User: Which surface of its target does this minibinder cover? The target is 2-C-methyl-D-erythritol 4-phosphate cytidylyltransferase from Bifidobacterium.

Target sequence: MTINNQPVVCIDIDNTIADYTDALRMFIRQCGRDANDYPCPNPIAYDFSKTAGWPFTGDLKSFLWWHKRAVGDGLYYNEQPYEGAVEAIQTLHETGWRIIISTSRKDDTRGTTARWLKANNIPYDGLHFGDKTDIRFNVLIDDKPDVLETVFNTYDALILHPNHEYCKDIKGTVAFDSWSEVPFILNEEEEYV

Starting binder: MKREDKERRAKFKEVLRKVLKRFRAYLEERGVSPEETREQMRELARELLRMSDKEKDELMKRF

Predicted structure:
């Protein structure tokens, strides 16, 4: 699967590099939804509307409306990388990995996405919008269960995911609690660990 | 790769992560400097990665 002997890692953005859930929660607070009425807990399913305690619980259309408003208000500018994520990706790039950032965001957010990556000093060799099966890679880092399952069934790739409730028990994958673990899992070079 | 081989590879990587995470926590609790901690973790990782397939399988059975 390696092209020209350089290993390729494909890395998702939302709830993988950066904390989309917290950014959405903060937007909801800014819109006046009190934490006592809407605690907005971490999601138990990838479909956020299936998690109790959010203003959109039980209503996928309501979630999409909130998502659209949040993005329109700058969610993708304001989203914060998880602790250690930027440093881990920089380490992978410096130690020989080709970095493909791949996202299910709509393509019209490409400019915003590229600016966010640059502002956070996240190196990459490619930025892909669309189906991840359109690209080739040796490693996938993603949080979306159906993507993890599809890649497991159709690729030889090693699959990592953050330890979110909705993806923590996916067979054949490697969960991580901290991004600091990731370069170690991917690299066998002694210098980094 | 066969499905079983991919599952085995992922399992070993998960076990490696867990062992090293526990070891790091142990060293940090003893007040070992970050630099010395990194060196000792490198040494343990090297040992685990160099294990035979049989030794790796025995380790994985514990998890």
């Amino acid at each position: 699967m390696t092209i020209n002997n350089q290993p390729v890692v494909c890395i998702d953005i939302d709830n993988t590099i950066a904390d989309y859930t917290d950014a959405l929660r903060m937007f909801i607070r800014q819109c006046g939804r009190d934490a006592n009425d809407y605690p907005c807990p971490n999601p138990i399913a990838y479909d956020f509307s299936k998690t109790a305690g959010w203003p959109f619980t039980g209503d996928l259309k309501s979630f999409l409306w909130w998502h659209k408003r949040a993005v329109g208000d700058g969610l993708y500018y304001n989203e914060q990388p998880y602790e250690g994520a930027v440093e881990a990706i920089q380490t992978l790039h410096e130690t020989g990995w080709r970095i493909i950032i791949s996202t299910s965001r709509k393509d019209d957010t490409r400019g915003t996405t590229a600016r966010w990556l640059k502002a956070n000093n996240i190196p990459y060799d490619g930025l892909h919008f669309g189906d991840k099966t359109d690209i080739r890679f040796n490693v996938l880092i993603d949080d979306k269960p159906d993507v993890l399952e599809t890649v497991f069934n159709t690729y030889d790739a090693l699959i990592l995911h953050p330890n979110h409730e909705y993806c923590k028990d996916i067979k054949g994958t490697v969960a991580f609690d901290s991004w600091s673990e990731v370069p170690f899992i991917l690299n066998e070079e002694e210098e980094y660990v | 790769m066969k499905r079983e081989d991919k599952e085995r590879r992922a399992k070993f990587k998960e076990v490696l992560r867990k062992v090293l995470k526990r070891f790091r926590a142990y060293l940090e609790e003893r007040g070992v400097s970050p630099e010395e901690t990194r060196e000792q973790m490198r040494e343990l990782a090297r040992e685990l990665l160099r294990m035979s397939d049989k030794e790796k399988d025995e380790l994985m059975k514990r998890f």

Model: It covers the target's C-terminal region. Binder helix 1 runs from the target's F152, across a strand surface formed by L158 and V174, to the acidic D177 and E181. Helix 2 lies by the target's F184 and acidic tail. All structures and outcomes here are computed predictions, and real binding may differ.

User: What does R38→T in helix 2 do to the starting design?

Model: It is predicted to stabilize the complex greatly, and becomes the incumbent, the design to beat. The arginine has no lasting contact, whereas threonine rests against the target's F184. Binder M41 also reaches that ring as L16 and A45 leave it, and binder R24 gains a hydrogen bond to the target's S180. A compact, uncharged side chain probably lets the helices settle differently around F184.

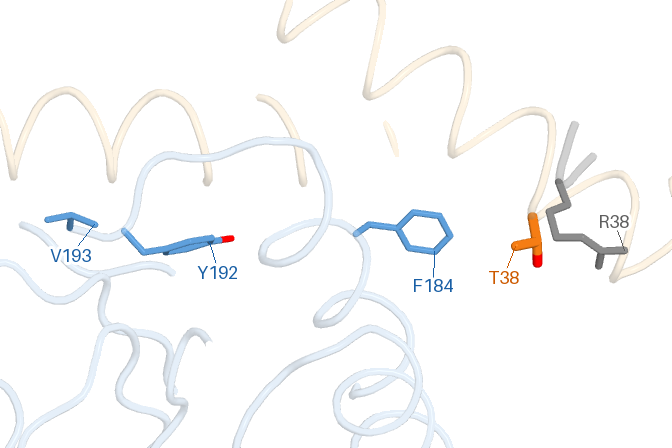
R38→T near the target's F184, with the old side chain gray, the new one orange and target residues blue. Each close-up shows one of several predicted models, with close polar atoms joined by dashes; the text follows the consensus of the predictions, so the two can differ.

User: What about T38→E/L49→K, both in helix 2?

Model: The modelled interface deteriorates, so the incumbent stays. Glutamate gives up threonine's contact with the target's F184. Lysine keeps leucine's contact with the target's E188 and adds hydrogen bonds to the backbone of F184 and N187. A negative charge may be unwelcome on this acidic surface, though the trial cannot separate the replacements.

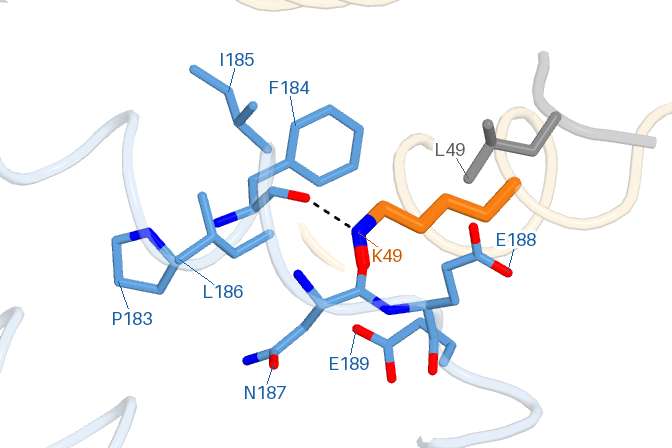
L49→K with the target's F184, N187 and E188.

User: And R9→K/R17→Y in helix 1?

Model: The modelled interaction gets much weaker, and neither is kept. In the incumbent, R9 hydrogen-bonds to the target backbone at D156 and A157, while R17 bonds to the backbone of A175 and forms salt bridges with D177 and E181. The variant cannot be placed reliably, but lysine offers fewer hydrogen-bond donors and tyrosine lacks the charge, so either could be responsible.

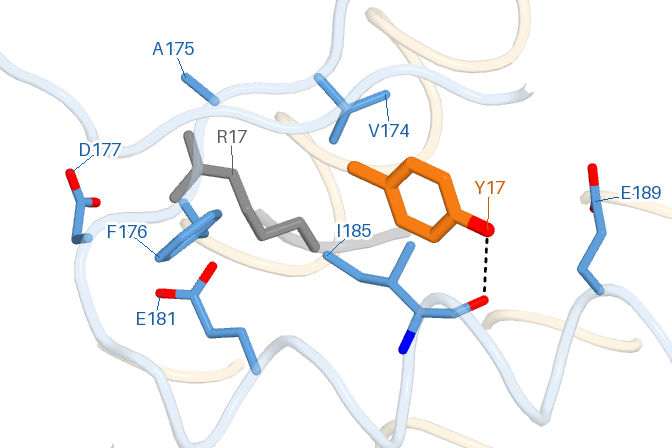
R17→Y with the target's A175, D177 and E181.

User: How does R3→Y/R24→L fare, at opposite ends of helix 1?

Model: It is predicted to destabilize the complex severely and is dropped. Binder R3 lies against the target's F152 and hydrogen-bonds to N153, and R24 bonds to S180. Both polar links may be lost, but the variant's position is too uncertain to tell.

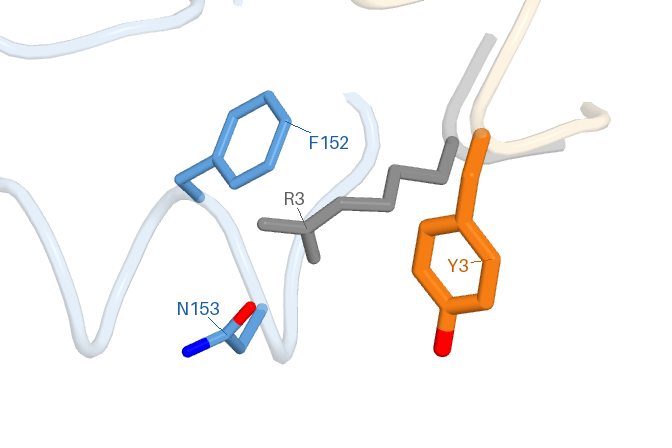
R3→Y, overlaid on the incumbent's pose, with the target's F152 and N153.

User: What happens with L16→F/R46→Y, one in each helix?

Model: The modelled interface deteriorates sharply, leaving the incumbent in place. Binder L16 only grazes the target's F184, and R46 only grazes E188. Such faint contacts do not explain the result, and there is no dependable pose showing where the rings go.

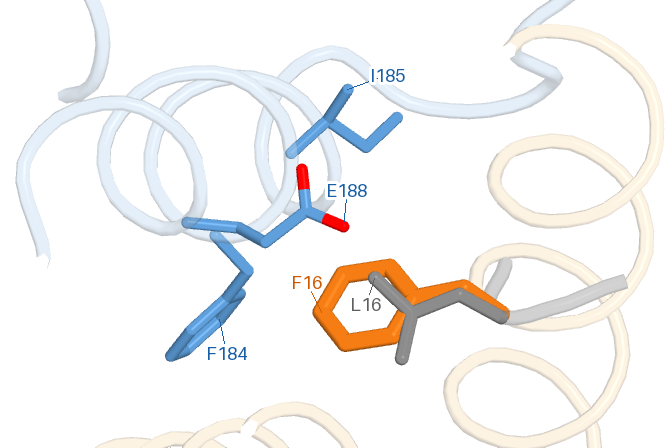
L16→F with the target's F184, I185 and E188.

User: What does D5→E do, early in helix 1?

Model: The modelled interaction gets weaker, so aspartate stays. Neither side chain holds a contact with the target, and binder R50 even gains a salt bridge to the target's E190. The contacts leave this loss unexplained.

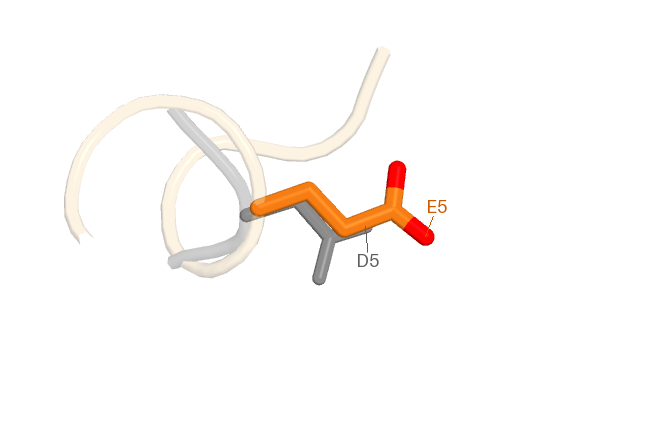
D5→E, with no target residue close enough to be drawn.

User: And K13→Y, in the middle of helix 1?

Model: The modelled interface is essentially unchanged, and the incumbent stands. Tyrosine covers the same hydrophobic target residues as lysine, L158, V174 and I185, but lacks its hydrogen bond to the I185 backbone. Binder L20 also leaves the target's F184, and R24 leaves S180. The ring's fit to this nonpolar patch may offset those losses.

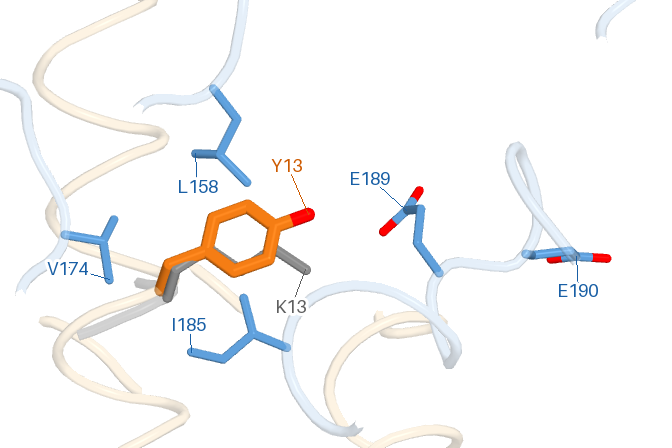
K13→Y with the target's L158, V174 and I185.

User: What comes of R17→E/L49→K?

Model: The pair is predicted to destabilize the complex heavily and is discarded. The binder has no trustworthy placement, so the new contacts are unknown. Binder L49 ordinarily touches the target's E188, but the likelier cause is position 17, where glutamate would face D177 and E181 with repulsion in place of salt bridges.

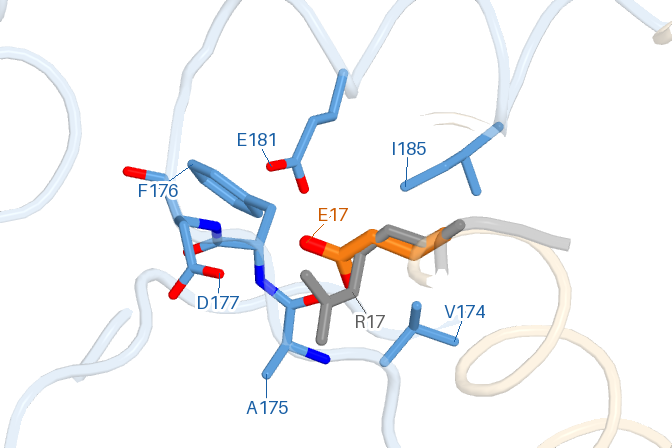
R17→E, overlaid on the incumbent's pose, with the target's D177 and E181.

User: How about R9→F/R24→I in helix 1?

Model: The modelled interaction becomes far weaker, and both arginines stay. Phenylalanine cannot donate R9's side-chain hydrogen bonds to the target's D156 and A157 backbone, nor can isoleucine replace R24's bond to S180. The pose is unresolved, but K13→Y loses the S180 bond without net harm, which casts more suspicion on position 9.

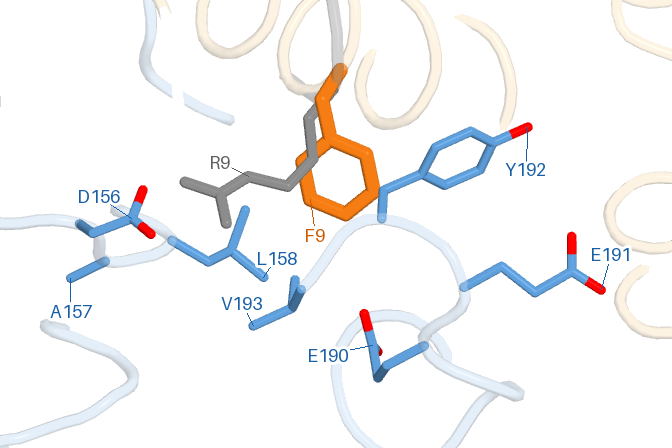
R9→F with the target's D156, A157 and L158.

User: What if K13→Y/L49→K are made together?

Model: The modelled interface improves, and this becomes the incumbent. Y13 again covers the target's L158, V174 and I185 without lysine's hydrogen bond to the I185 backbone. Now K49 bonds to that backbone, replacing leucine's contact with E188, while binder R24 lets go of S180. Since K13→Y alone is neutral, K49 appears to supply the gain, perhaps by taking over the vacated bond, and it may need Y13 to do so.

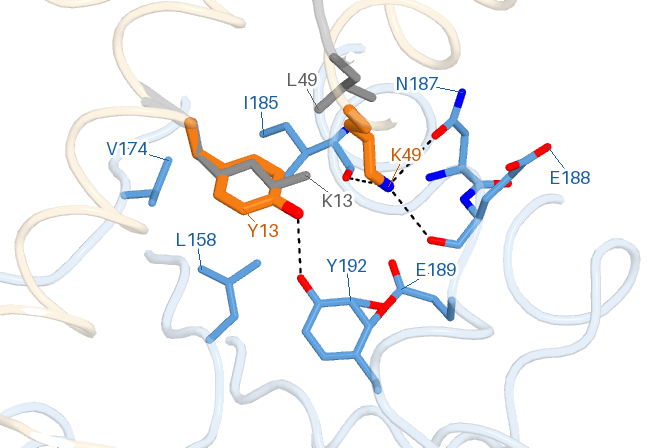
K13→Y/L49→K with the target's L158, V174, I185 and E188.

User: What does L16→F/R42→M do, with one replacement in each helix?

Model: It is predicted to stabilize the complex, and both are carried forward. Where L16 has no persistent contact, phenylalanine reaches the target's F184 and I185. Methionine keeps R42's contact with F184 and adds N187. Enclosing the target's ring in nonpolar side chains plausibly helps, though neither replacement can claim the credit alone. The earlier loss with L16→F may therefore reflect R46→Y or the different background.

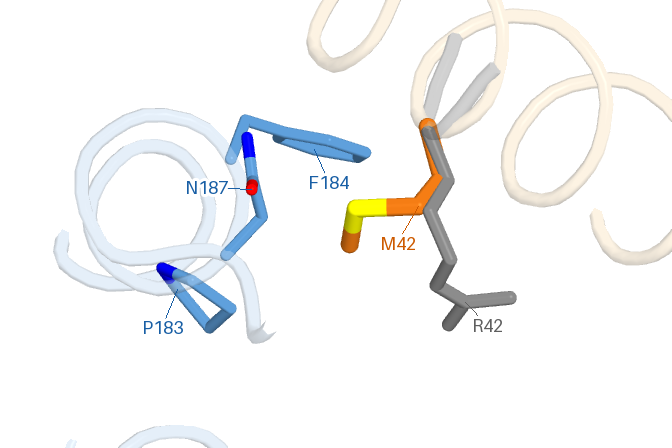
R42→M with the target's P183, F184 and N187.

User: And R3→Q/K21→R in helix 1?

Model: The modelled interaction stays about as strong, so the incumbent is retained. Glutamine reproduces R3's contact with the target's F152 and its hydrogen bond to N153, suggesting that the charge is dispensable there. Arginine at 21 loses lysine's salt bridge to the target's D177, with no evident net cost.

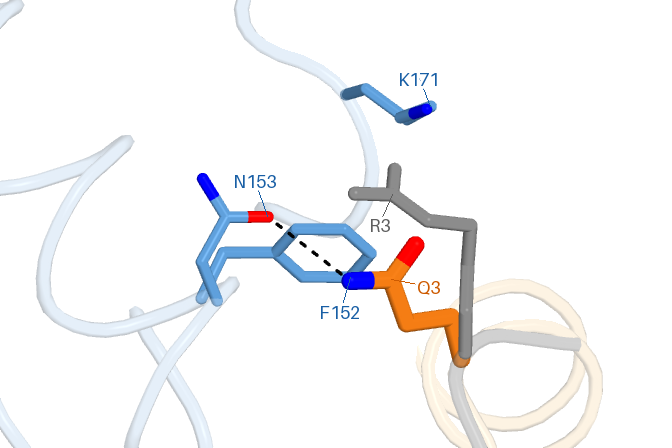
R3→Q with the target's F152, N153 and K171.

User: What is the effect of E14→M/A45→V, in helices 1 and 2?

Model: The modelled interface deteriorates, and neither is adopted. Binder E14 merely brushes the target's T173, and A45 brushes F184 and N187. Methionine now lies against V174 and A175, and valine against F184, but binder T38 loses that ring. The extra bulk may crowd the helices, although the contacts give no clear cause.

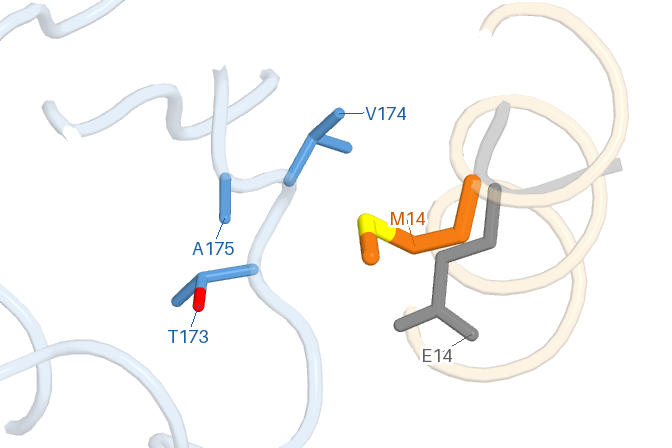
E14→M with the target's T173, V174 and A175.

User: How does M42→L/R46→Q in helix 2 compare?

Model: It is predicted to leave the complex about equally stable, so the incumbent remains. Leucine meets the target's F184 and N187 just as methionine does. Glutamine forfeits R46's salt bridge to E189, and binder T38 leaves F184, while K49 gains a hydrogen bond to the F184 backbone. These changes may cancel, or the lost contacts may contribute little.

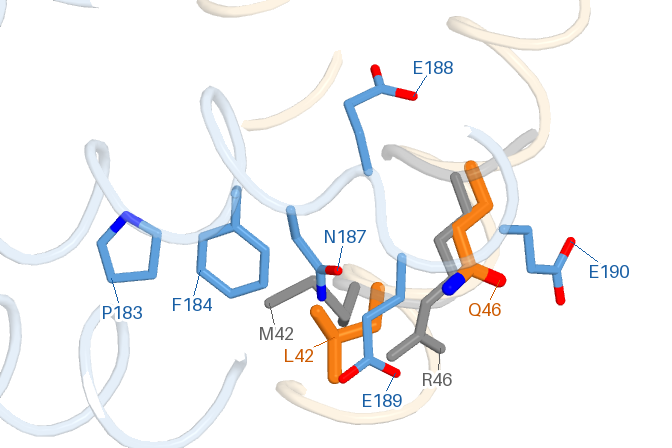
M42→L/R46→Q with the target's F184, N187 and E189.

User: What about K6→W/A45→M, in helices 1 and 2?

Model: The modelled interaction gets drastically weaker, and the pair is set aside. Binder K6 hydrogen-bonds to the target backbone at F152 and Y155, which bulky tryptophan is unlikely to reproduce. Methionine may also be too large where A45 skims F184 and N187. Without a credible pose, both remain guesses.

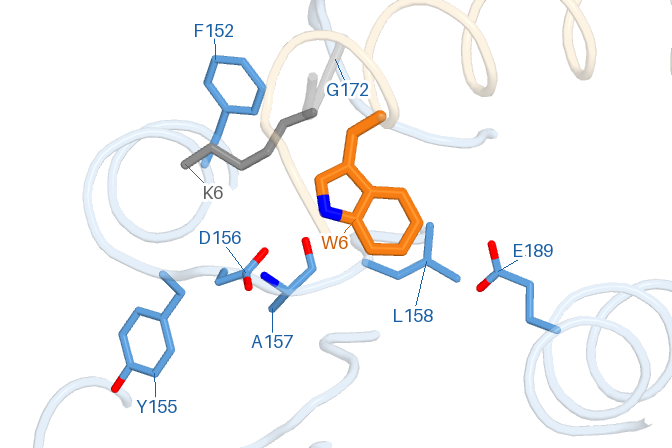
K6→W with the target's F152, Y155 and D156.

User: And R9→Q/E14→F in helix 1?

Model: The modelled interface deteriorates greatly, so the incumbent holds. Glutamine still touches the target's L158 but loses R9's hydrogen bonds to the D156 and A157 backbone. Phenylalanine finds no stable partner where E14 brushes T173, and binder T38 again leaves F184. Every variant lacking R9 fares much worse, which points to those bonds, though each carries a second replacement.

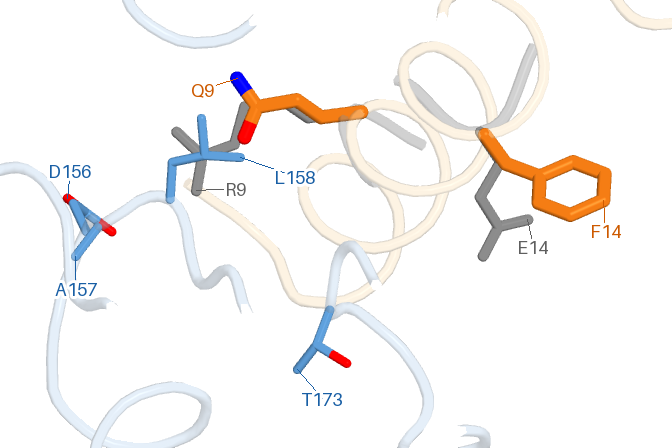
R9→Q/E14→F with the target's D156, A157, L158 and T173.

User: Which design is best overall?

Model: The one carrying K13→Y/L16→F/R38→T/R42→M/L49→K. Its interface is confidently predicted, and its modelled interaction is much stronger than the starting design's.

Final binder: MKREDKERRAKFYEVFRKVLKRFRAYLEERGVSPEETTEQMMELARELKRMSDKEKDELMKRF

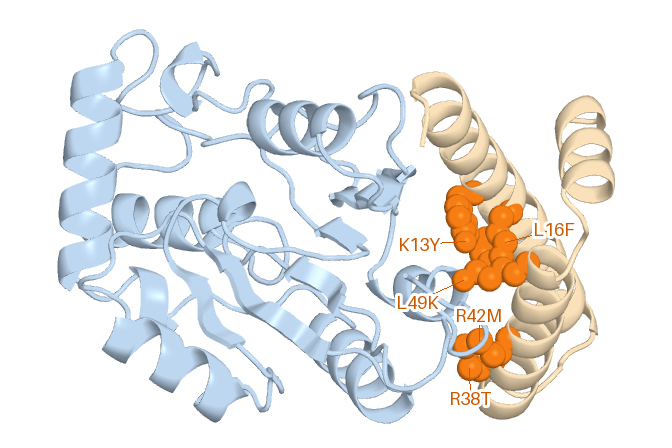
The whole final complex, with the target pale blue, the binder pale orange and side chains that differ from the start as orange spheres.

User: What does this target want from a binder?

Model: The predictions favor long, positive hydrogen-bond donors along helix 1: K6 and R9 for the target backbone between F152 and A157, and R17 for A175 and the acidic D177 and E181. That evidence comes from paired replacements. Binder position 3 accepts arginine or glutamine beside the target's F152 and N153.

They also favor uncharged side chains around the target's F184: compact threonine at binder position 38, phenylalanine at 16, and methionine or leucine at 42, alongside L20 and M41. Tyrosine at 13 suits the target's L158, V174 and I185 when paired with lysine at 49, which bonds to the I185 backbone.

The predictions argue against acidic residues at binder positions 17 and 38, against replacing K6 or R9, against lengthening D5 to glutamate and, more tentatively, against large hydrophobic side chains at 14 or anything bigger than alanine at 45.